# Substitutions in an antibody Fv designed against EutQ

The target was the ethanolamine utilization protein EutQ from Pseudomonadota: MSVVVHFKSSDRVFEPYGESSDKASISRLVGPGLSKSMGAGVARFDGCSIAWTVLYDELIVTLEGTFRLRVGDAVHECAPGDVLWIPAHTPLHYEGDGATVFYALSPVDWRQRAERADNG

Starting Fv, numbered sequentially along each chain: VH: QVQLVQSGAEVKKPGSSVKVSCKASGGTFSNLNIHWVRQAPGQGLEWMGIIYIRVGRPYYNQRFKGRVTITADESTSTAYMELSSLRSEDTAVYYCARLYDPGRIRDNGDVWGQGTLVTVSS VL: DIVMTQTPLSLSVTPGQPASISCRSSQSLFDFMAGNSLHWYLQKPGQSPQLLIYEISKRASGVPDRFSGSGSGTDFTLKISRVEAEDVGVYYCMQDLLAPYTFGQGTKLEIK

A model of the two together, with the target as the first chain:
């Protein structure tokens, strides 16, 4: 059932977020169609501030540029190689200057989770 | 060019069960995520659930949770939806579909089965 | 559950005239991972539904450019710049951000 999948960087396609295609984009790699537990992908942030409250635990590794995570009054400014762990239910803003990040999250089925406990 | 072909119309009595099949062709079955959507006569669309075939994991709309079972058989490339304890208000056309998935880059359209009319009458 | 509310529920249009359909969600449909989780479907008479617009504004393959989508957050609009006879059917907005995924009530478009 499970097989290794090689996601080459040369094959990566980024999908813009909404109407701000030059400011934020995402390449989704691992989702609930592939994994039972974790999600993962690559995202870019450049001159944006995207507010959200995460519904999952998240790890972010900065690959390029400057990534910033704003949590209330705190700002976590990340250089390439820096890692952030973000617990579920953290209200935050994703920001960056030419930033490319890898992210991983759990649970992968956060969109379906309310239904999972009864049919699992 | 994935295609989904469903089983034929059924007439059922209240309290019984129905199992609708959805045979896929034209792609790799394990890569499909199959949704089930129903439409009562003259009514709108209602999502029933999804199965992620590769991982074998279904998810259900909670209003059907106790009555709906979604499965897949990789050996026949066929997904199934079974609805139990049928009532007259379950009279509907039942569709299987591979819907647009933002987590997948290839093939950004959707594919729908032709629909299966299930009539529940006493 | 996220409630999707369409207005109007019925629309009668002279060919060549524009049409506009509104859809409102009970909460924001934007998320970092899911993106813009608002889509439009058309169900022509006697047919299965078909994807028309995905992620608010992106036209599905084969959809004419007279169809456009817009909106953000909780308020979304589908526009047809010049309605043609083949556009007859029921239009549904749909969210797939959080299960259960939900459709609007539908807007029936008829030719006057």
């Amino acid at each position: 059932m499970s097989v290794v999948v090689h996601f080459k960087s040369s094959d990566r396609v980024f999908e813009p977020y909404g109407e701000s295609s030059d400011k934020a984009s995402i390449s989704r790699l691992v989702g609930p169609g592939l994994s039972k537990s974790m999600g993962a992908g690559v995202a870019r942030f450049d001159g944006c501030s995207i507010a959200w409250t995460v519904l999952y635990d998240e790890l972010i590794v900065t690959l390029e540029g400057t990534f910033r995570l704003r949590v209330g009054d705190a700002v976590h400014e990340c250089a390439p190689g820096d890692v952030l762990w973000i617990p579920a239910h953290t209200p935050l803003h994703y920001e960056g200057d030419g930033a490319t990040v890898f992210y991983a999250l759990s649970p992968v089925d956060w969109r379906q989770r309310a239904e999972r406990a009864d049919n699992g | 060019q994935v295609q989904l072909v469903q089983s034929g119309a059924e007439v059922k009595k209240p309290g019984s069960s129905v199992k609708v099949s959805c045979k896929a062709s034209g792609g790799t079955f394990s890569n499909l995520n199959i949704h089930w959507v129903r439409q009562a006569p003259g009514q709108g669309l209602e999502w029933m659930g999804i199965i992620y075939i590769r991982v074998g994991r279904p998810y259900y709309n909670q209003r059907f949770k106790g009555r709906v079972t979604i499965t897949a058989d990789e050996s026949t490339s066929t997904a199934y939806m079974e609805l139990s304890s049928l009532r007259s208000e379950d009279t509907a056309v039942y569709y299987c579909a591979r819907l647009y998935d933002p987590g997948r880059i290839r093939d950004n359209g959707d594919v729908w089965g032709q629909g299966t009319l299930v009539t529940v009458s006493s | 559950d996220i409630v999707m509310t369409q207005t109007p529920l019925s629309l009668s249009v002279t060919p060549g005239q524009p049409a506009s359909i509104s859809c409102r969600s009970s909460q924001s449909l934007f998320d970092f991972m899911a993106g813009n989780s608002l889509h439009w479907y058309l169900q022509k008479p006697g047919q299965s539904p078909q994807l028309l617009i995905y992620e608010i504004s992106k036209r599905a393959s084969g959809v004419p450019d007279r169809f456009s989508g817009s909106g953000s957050g909780t308020d979304f609009t589908l526009k047809i710049s010049r309605v043609e006879a083949e556009d007859v059917g029921v239009y549904y907005c749909m969210q797939d951000l959080l299960a259960p995924y939900t459709f609007g009530q539908g807007t029936k478009l008829e030719i006057k």

All structures and outcomes here were predicted by computation, and no affinity was measured.

1. The first trial put glutamine in place of heavy-chain Tyr59, in CDR-H2, and was predicted to weaken binding greatly. The tyrosine had hydrogen-bonded to target Asp109 and rested against both that residue and target Gln112. Glutamine could not be placed reliably, so the loss of the ring and its hydroxyl is only a likely explanation. The starting design remained the template, the best design so far and the basis for the next trial.

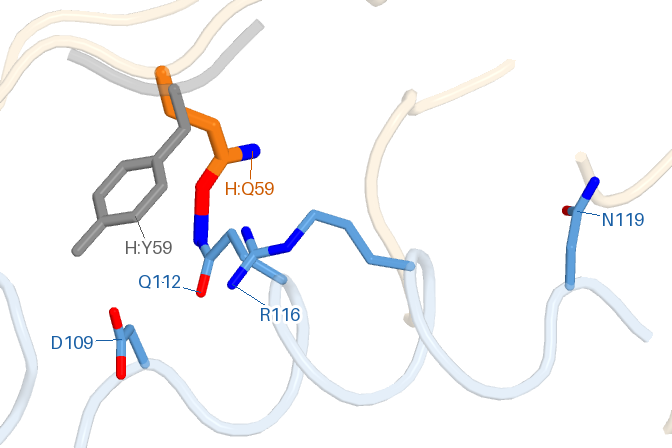
Glutamine (orange) in place of heavy-chain Tyr59 (gray), with target Asp109, Gln112, Arg116 and Asn119 in blue. Dashes in these pictures mark polar contacts in a single prediction; only those that persist from model to model count as bonds in the text.

2. The light chain received leucine in place of Phe32 and glutamate in place of Gly35, both in CDR-L1, and tyrosine in place of Leu97 in CDR-L3. Predicted affinity was lower than the template's. The phenylalanine had sat among target Tyr17, Ile26, Ala43, Phe45 and Tyr94, whereas leucine reached only Tyr17 and Phe45. The glutamate added a salt bridge to target Arg28, and the tyrosine lay against target Trp52 and Trp110. Poorer filling of a hydrophobic pocket may have outweighed those gains, although no substitution was tested alone. None was kept.

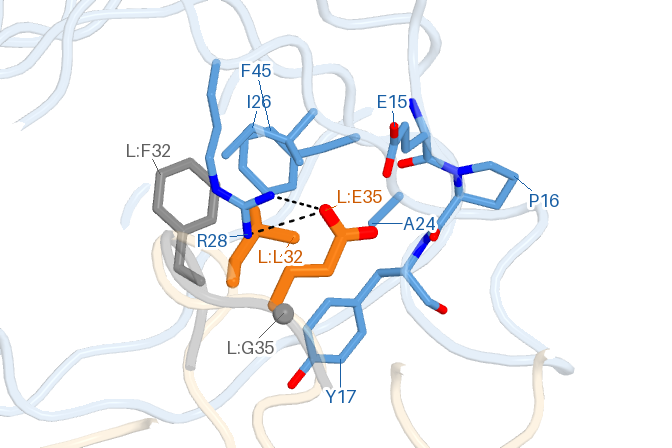
Leucine in place of light-chain Phe32 and glutamate in place of light-chain Gly35, with target Tyr17, Ile26, Arg28 and Phe45.

3. With tyrosine in place of heavy-chain Gly103, in CDR-H3, the design was expected to be a stronger binder. Glycine had only grazed target Arg28, but the tyrosine lay along the whole target stretch from Arg28 to Pro32. Covering that surface apparently outweighed the loss of a backbone hydrogen bond from heavy-chain Pro102 to target Arg28 and of packing between light-chain Phe30 and target Tyr17. This variant became the template.

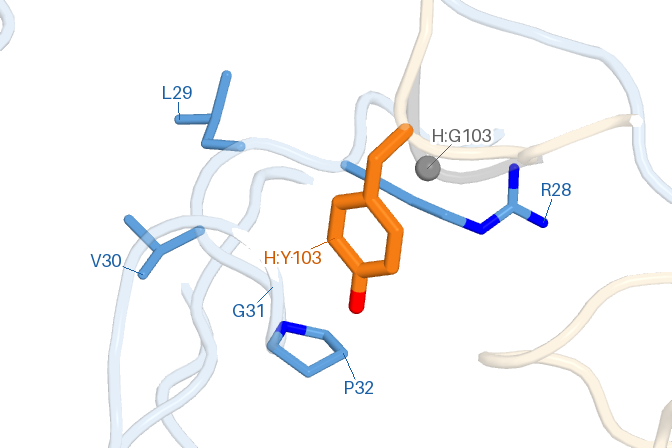
Tyrosine in place of heavy-chain Gly103, with target Arg28, Leu29, Val30, Gly31 and Pro32.

4. This trial combined tyrosine in place of heavy-chain Arg57, histidine in place of light-chain Leu97 and phenylalanine in place of light-chain Leu98. Predicted affinity was about the same. The tyrosine still met target Lys36, but lacked the arginine's hydrogen bond to that residue's backbone and its salt bridge to target Asp109. In CDR-L3, the histidine gave up packing against target Trp110, while the phenylalanine reached out to target Leu55 and Arg116. Gains and losses may have cancelled, or the lost contacts may have mattered little. The template was unchanged.

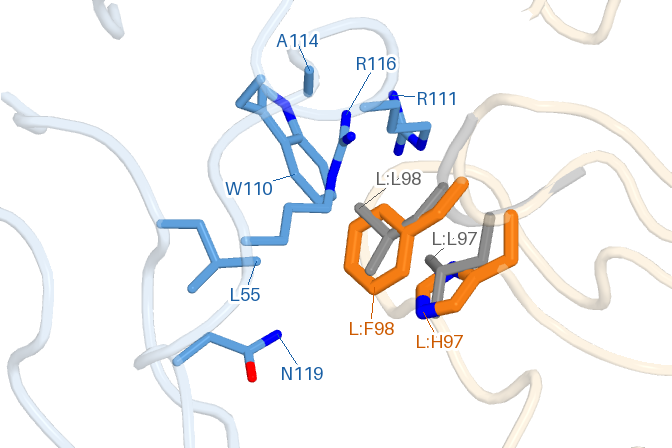
Histidine in place of light-chain Leu97 and phenylalanine in place of light-chain Leu98, with target Leu55, Trp110, Arg111 and Arg116.

5. Leucine in place of heavy-chain Arg54, tyrosine in place of heavy-chain Val55 and tryptophan in place of light-chain Asp31 were together predicted to weaken binding. Both CDR-H2 positions kept their contacts, and the tyrosine added hydrogen bonds to target Ser2 and the backbone of target Leu34. The tryptophan lay against target Trp52 and Leu55, but lost the aspartate's hydrogen bond to Trp52 and its contact with target Trp110. A bulky ring may suit that spot less than a small polar group, though the cause was not isolated. The variant was set aside.

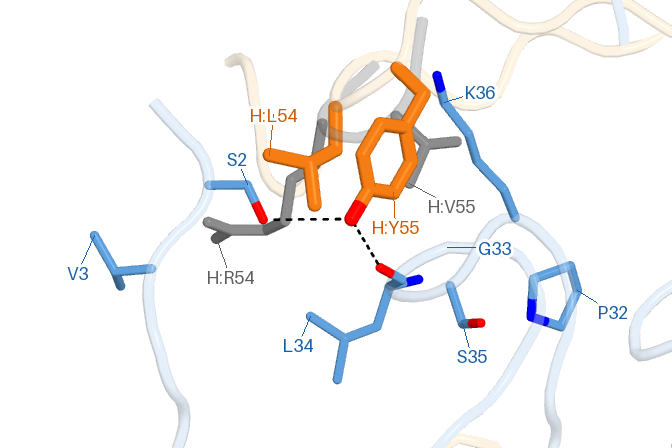
Leucine in place of heavy-chain Arg54 and tyrosine in place of heavy-chain Val55, with target Ser2, Leu34, Ser35 and Lys36.

6. The heavy chain took phenylalanine in place of Tyr52 and serine in place of Arg57, which left predicted affinity essentially level. Phenylalanine preserved the ring's contacts with target Pro32, Gly33 and Gln112, without the hydrogen bond to Gln112. Serine hardly reached target Lys36 and could not replace the salt bridge to target Asp109. These polar bonds therefore seemed dispensable, perhaps because water can satisfy the same groups. The template stayed as it was.

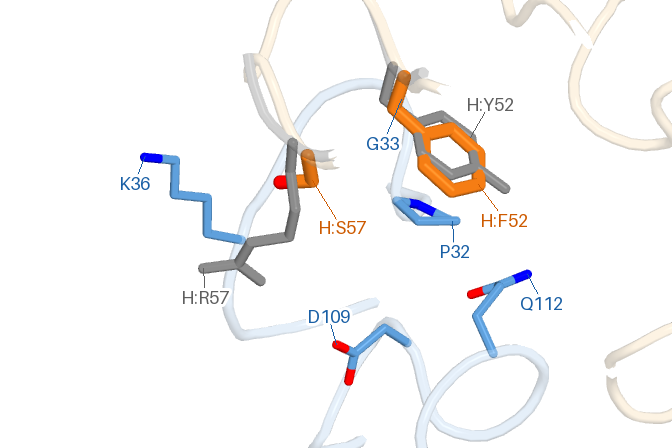
Phenylalanine in place of heavy-chain Tyr52 and serine in place of heavy-chain Arg57, with target Pro32, Gly33, Lys36, Asp109 and Gln112.

7. A design with leucine in place of heavy-chain Tyr52, tyrosine in place of light-chain Phe30 and isoleucine in place of light-chain Leu98 was expected to be a much weaker binder. The new leucine packed only against target Gln112, leaving target Pro32 and Gly33, and nearby heavy-chain Val55 lost target Leu34 and Ser35. The isoleucine kept target Ala114 but lost Trp110 and Arg111. Although the new tyrosine settled against target Tyr17, packing had thinned in separate patches, and either loss could have contributed. Nothing was carried forward.

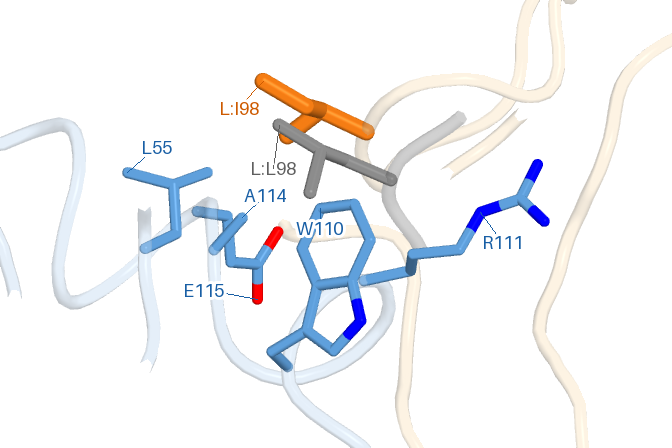
Isoleucine in place of light-chain Leu98, with target Leu55, Trp110, Arg111, Ala114 and Glu115.

8. Tryptophan in place of heavy-chain Tyr103, paired with methionine in place of light-chain Phe30, made little difference to predicted affinity. Tryptophan covered much the same stretch as tyrosine, dropping target Leu29 and adding a hydrogen bond to the backbone of target Val30. Methionine, like the phenylalanine before it, only brushed target Tyr17 and Trp52. Either large aromatic residue appeared to serve in CDR-H3, and the template was retained.

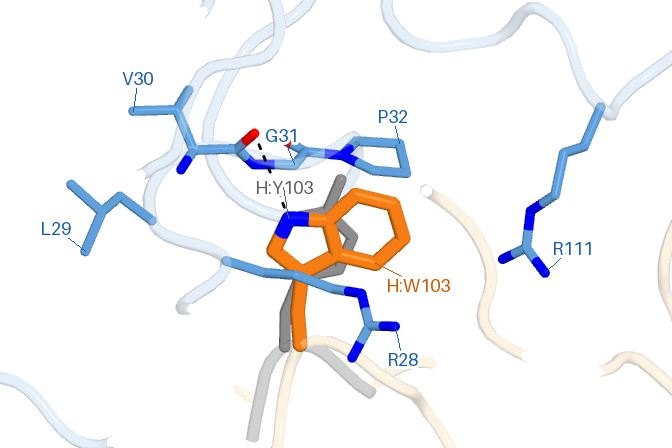
Tryptophan in place of heavy-chain Tyr103, with target Arg28, Leu29, Val30, Gly31 and Pro32.

9. This trial put phenylalanine in place of heavy-chain Arg54 and glutamate in place of light-chain Gly35, and the variant was expected to bind about as well as the template. Phenylalanine leaned on target Leu34 as arginine had. Glutamate met target Tyr17, this time without a salt bridge to target Arg28. Its tolerance here suggested that it had not been the main liability in trial 2. Neither substitution was adopted.

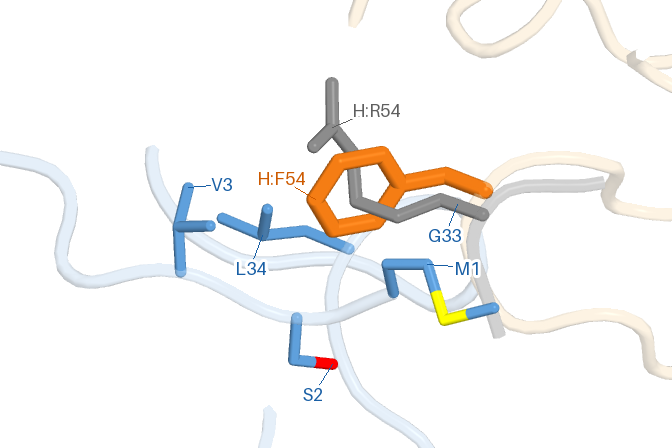
Phenylalanine in place of heavy-chain Arg54, with target Met1, Ser2, Val3, Gly33 and Leu34.

10. Phenylalanine in place of heavy-chain Tyr52 was combined with asparagine in place of light-chain Met33 and valine in place of light-chain Ala34. Predicted affinity was higher. Methionine had packed against target Tyr56, Tyr103 and Leu105. Asparagine kept Leu105 and a backbone hydrogen bond to target Arg28, and now hydrogen-bonded to target Tyr103. Valine offered a larger side chain to the alanine's partners, target Trp110 and Arg111, and heavy-chain Pro102 regained its bond to target Arg28. Since the phenylalanine had seemed neutral in trial 6, the light-chain pair was the likelier source of the gain. All three substitutions entered the template.

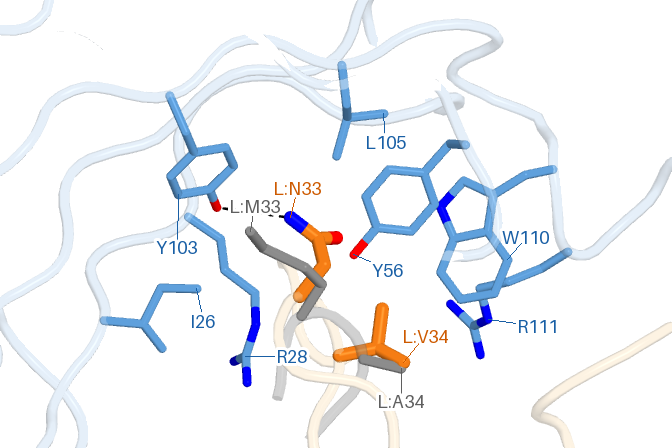
Asparagine in place of light-chain Met33 and valine in place of light-chain Ala34, with target Arg28, Tyr56, Tyr103, Leu105, Trp110 and Arg111.

11. Isoleucine in place of light-chain Phe32, tested alone, was predicted to weaken binding. It kept target Tyr17, Phe45 and Tyr94, and added contact with target Ile50 and a backbone hydrogen bond to Tyr17. However, it lost the ring's contacts with target Ile26, Ala43, Trp52 and Tyr103. In agreement with the leucine in trial 2, this suggested that a branched aliphatic side chain fills the largely aromatic pocket less well than a flat ring. The template kept its phenylalanine.

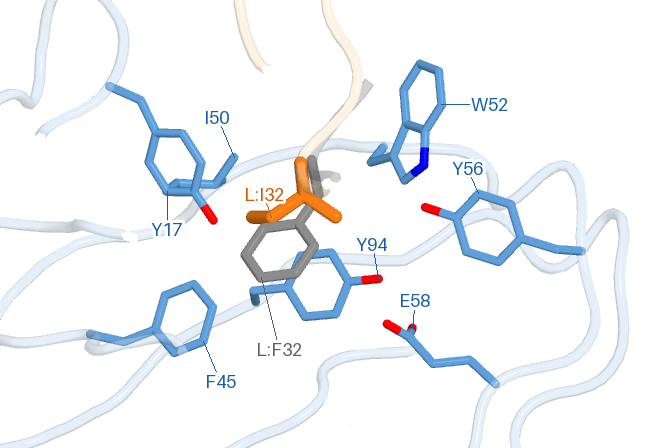
Isoleucine in place of light-chain Phe32, with target Tyr17, Phe45, Ile50, Trp52 and Tyr94.

12. Tyrosine in place of heavy-chain Phe52, a return to the starting residue, left predicted affinity about where it was. The hydrogen bond to target Gln112 reappeared, and both rings lay against target Pro32, Gly33 and Gln112. This single substitution indicated that the hydroxyl added little, so the position probably worked through its ring. Phenylalanine stayed in the template.

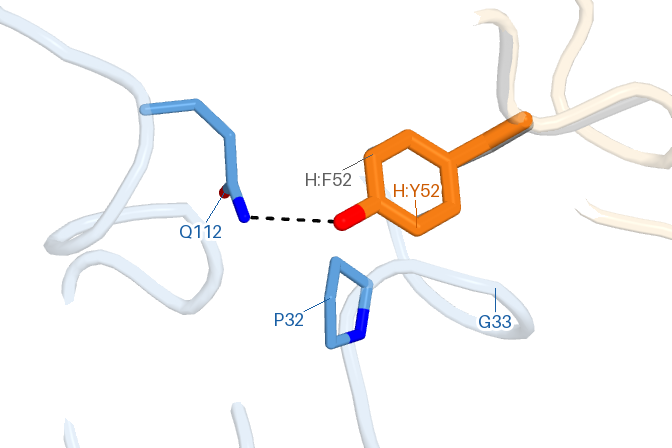
Tyrosine in place of heavy-chain Phe52, with target Pro32, Gly33 and Gln112.

13. Asparagine in place of heavy-chain Arg57 and histidine in place of light-chain Asn33 were jointly predicted to strengthen binding. Histidine exchanged the hydrogen bond to target Tyr103 for bonds to target Tyr56 and Glu58, and its packing extended beyond target Leu105 to Ile26, Trp52, Tyr56, Tyr94 and Tyr103. An imidazole ring can both pack and hydrogen-bond, which plausibly suits an aromatic pocket containing an acidic group. The heavy-chain asparagine merely skimmed target Lys36 and lost the salt bridge to target Asp109, much like serine in trial 6. That pointed toward the histidine without isolating it. Both substitutions were carried forward.

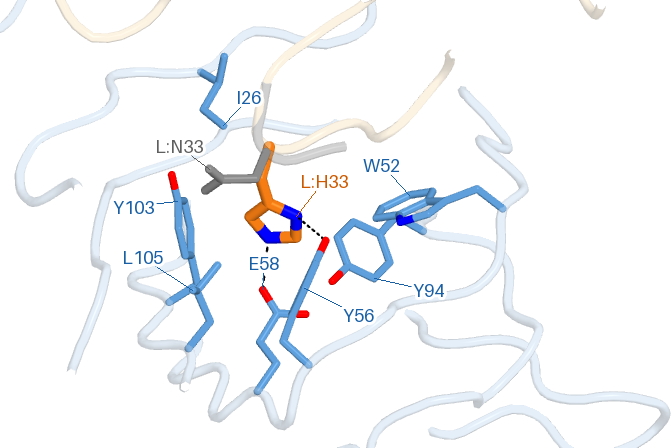
Histidine in place of light-chain Asn33, with target Ile26, Trp52, Tyr56, Glu58, Tyr94, Tyr103 and Leu105.

14. With leucine in place of heavy-chain Asn33, isoleucine in place of heavy-chain Val55 and threonine in place of light-chain Ala99, predicted affinity was far lower. The leucine, in CDR-H1, remained at the fringe of target Gly33. Isoleucine kept target Lys36 but lost Leu34 and Ser35, and light-chain Phe32 and His33 both lost target Trp52. Threonine preserved the alanine's contacts and added a hydrogen bond to the backbone of target Gln112. The lost packing may have contributed, but the contacts did not clearly explain so large a drop. The template stood.

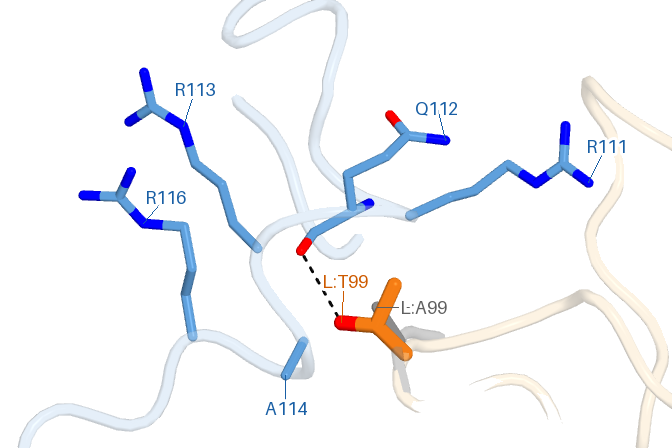
Threonine in place of light-chain Ala99, with target Arg111, Gln112, Arg113, Ala114 and Arg116.

15. Tryptophan in place of heavy-chain Arg106, valine in place of light-chain Asp31 and glutamine in place of light-chain Ala99 were predicted to weaken binding sharply. The tryptophan reached target Val5 and Leu34, where arginine had made no lasting contact, and glutamine kept the alanine's contacts. Valine gained a backbone hydrogen bond to target Tyr17 but could not make the aspartate's bonds to target Trp52 and Tyr56. That loss echoed trial 5, while the enlargement of light-chain Ala99 echoed trial 14, so either could have been responsible. The substitutions were dropped.

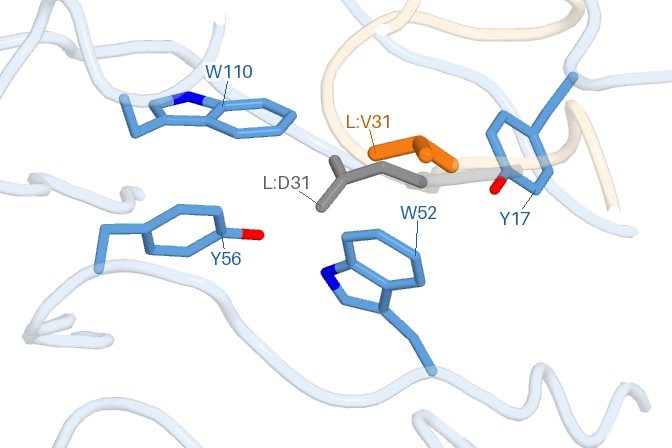
Valine in place of light-chain Asp31, with target Tyr17, Trp52, Tyr56 and Trp110.

The best design overall came from trial 13 and was expected to be a much stronger binder than the starting Fv, with a confidently modelled interface. Its new residues were heavy-chain Phe52, Asn57 and Tyr103 and light-chain His33 and Val34.

Final Fv: VH: QVQLVQSGAEVKKPGSSVKVSCKASGGTFSNLNIHWVRQAPGQGLEWMGIIFIRVGNPYYNQRFKGRVTITADESTSTAYMELSSLRSEDTAVYYCARLYDPYRIRDNGDVWGQGTLVTVSS VL: DIVMTQTPLSLSVTPGQPASISCRSSQSLFDFHVGNSLHWYLQKPGQSPQLLIYEISKRASGVPDRFSGSGSGTDFTLKISRVEAEDVGVYYCMQDLLAPYTFGQGTKLEIK

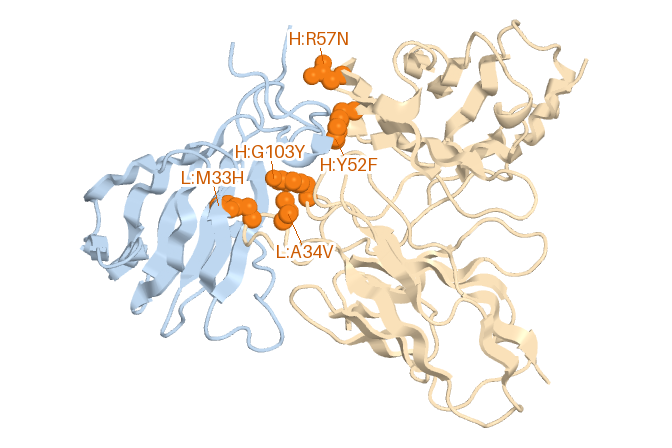
The final complex, with EutQ in pale blue, the Fv in pale orange and the side chains that differ from the start as orange spheres.

Against EutQ, the predictions favored a CDR-L1 that fills the aromatic pocket around target Tyr17, Phe45, Trp52, Tyr56 and Tyr94. That meant a phenyl ring at light-chain position 32 and a polar ring at 33, able to bond to target Tyr56 and Glu58. The best design flanked these with a hydrogen-bonding aspartate at 31 and a valine at 34 against target Trp110 and Arg111, though neither was tested alone. In the heavy chain, the predictions favored a large aromatic residue at 103 along target Arg28 to Pro32, tyrosine at 59 against target Asp109 and Gln112, and phenylalanine or tyrosine at 52. Heavy-chain positions 54 and 57 did not appear to need their positive charge.

The clearest things to avoid were an aliphatic residue at light-chain position 32 and glutamine at heavy-chain position 59. On the less certain evidence of combined substitutions, the predictions also disfavored hydrophobic replacements for light-chain Asp31, isoleucine in place of light-chain Leu98, leucine at heavy-chain position 52, and larger side chains in place of heavy-chain Val55 or light-chain Ala99.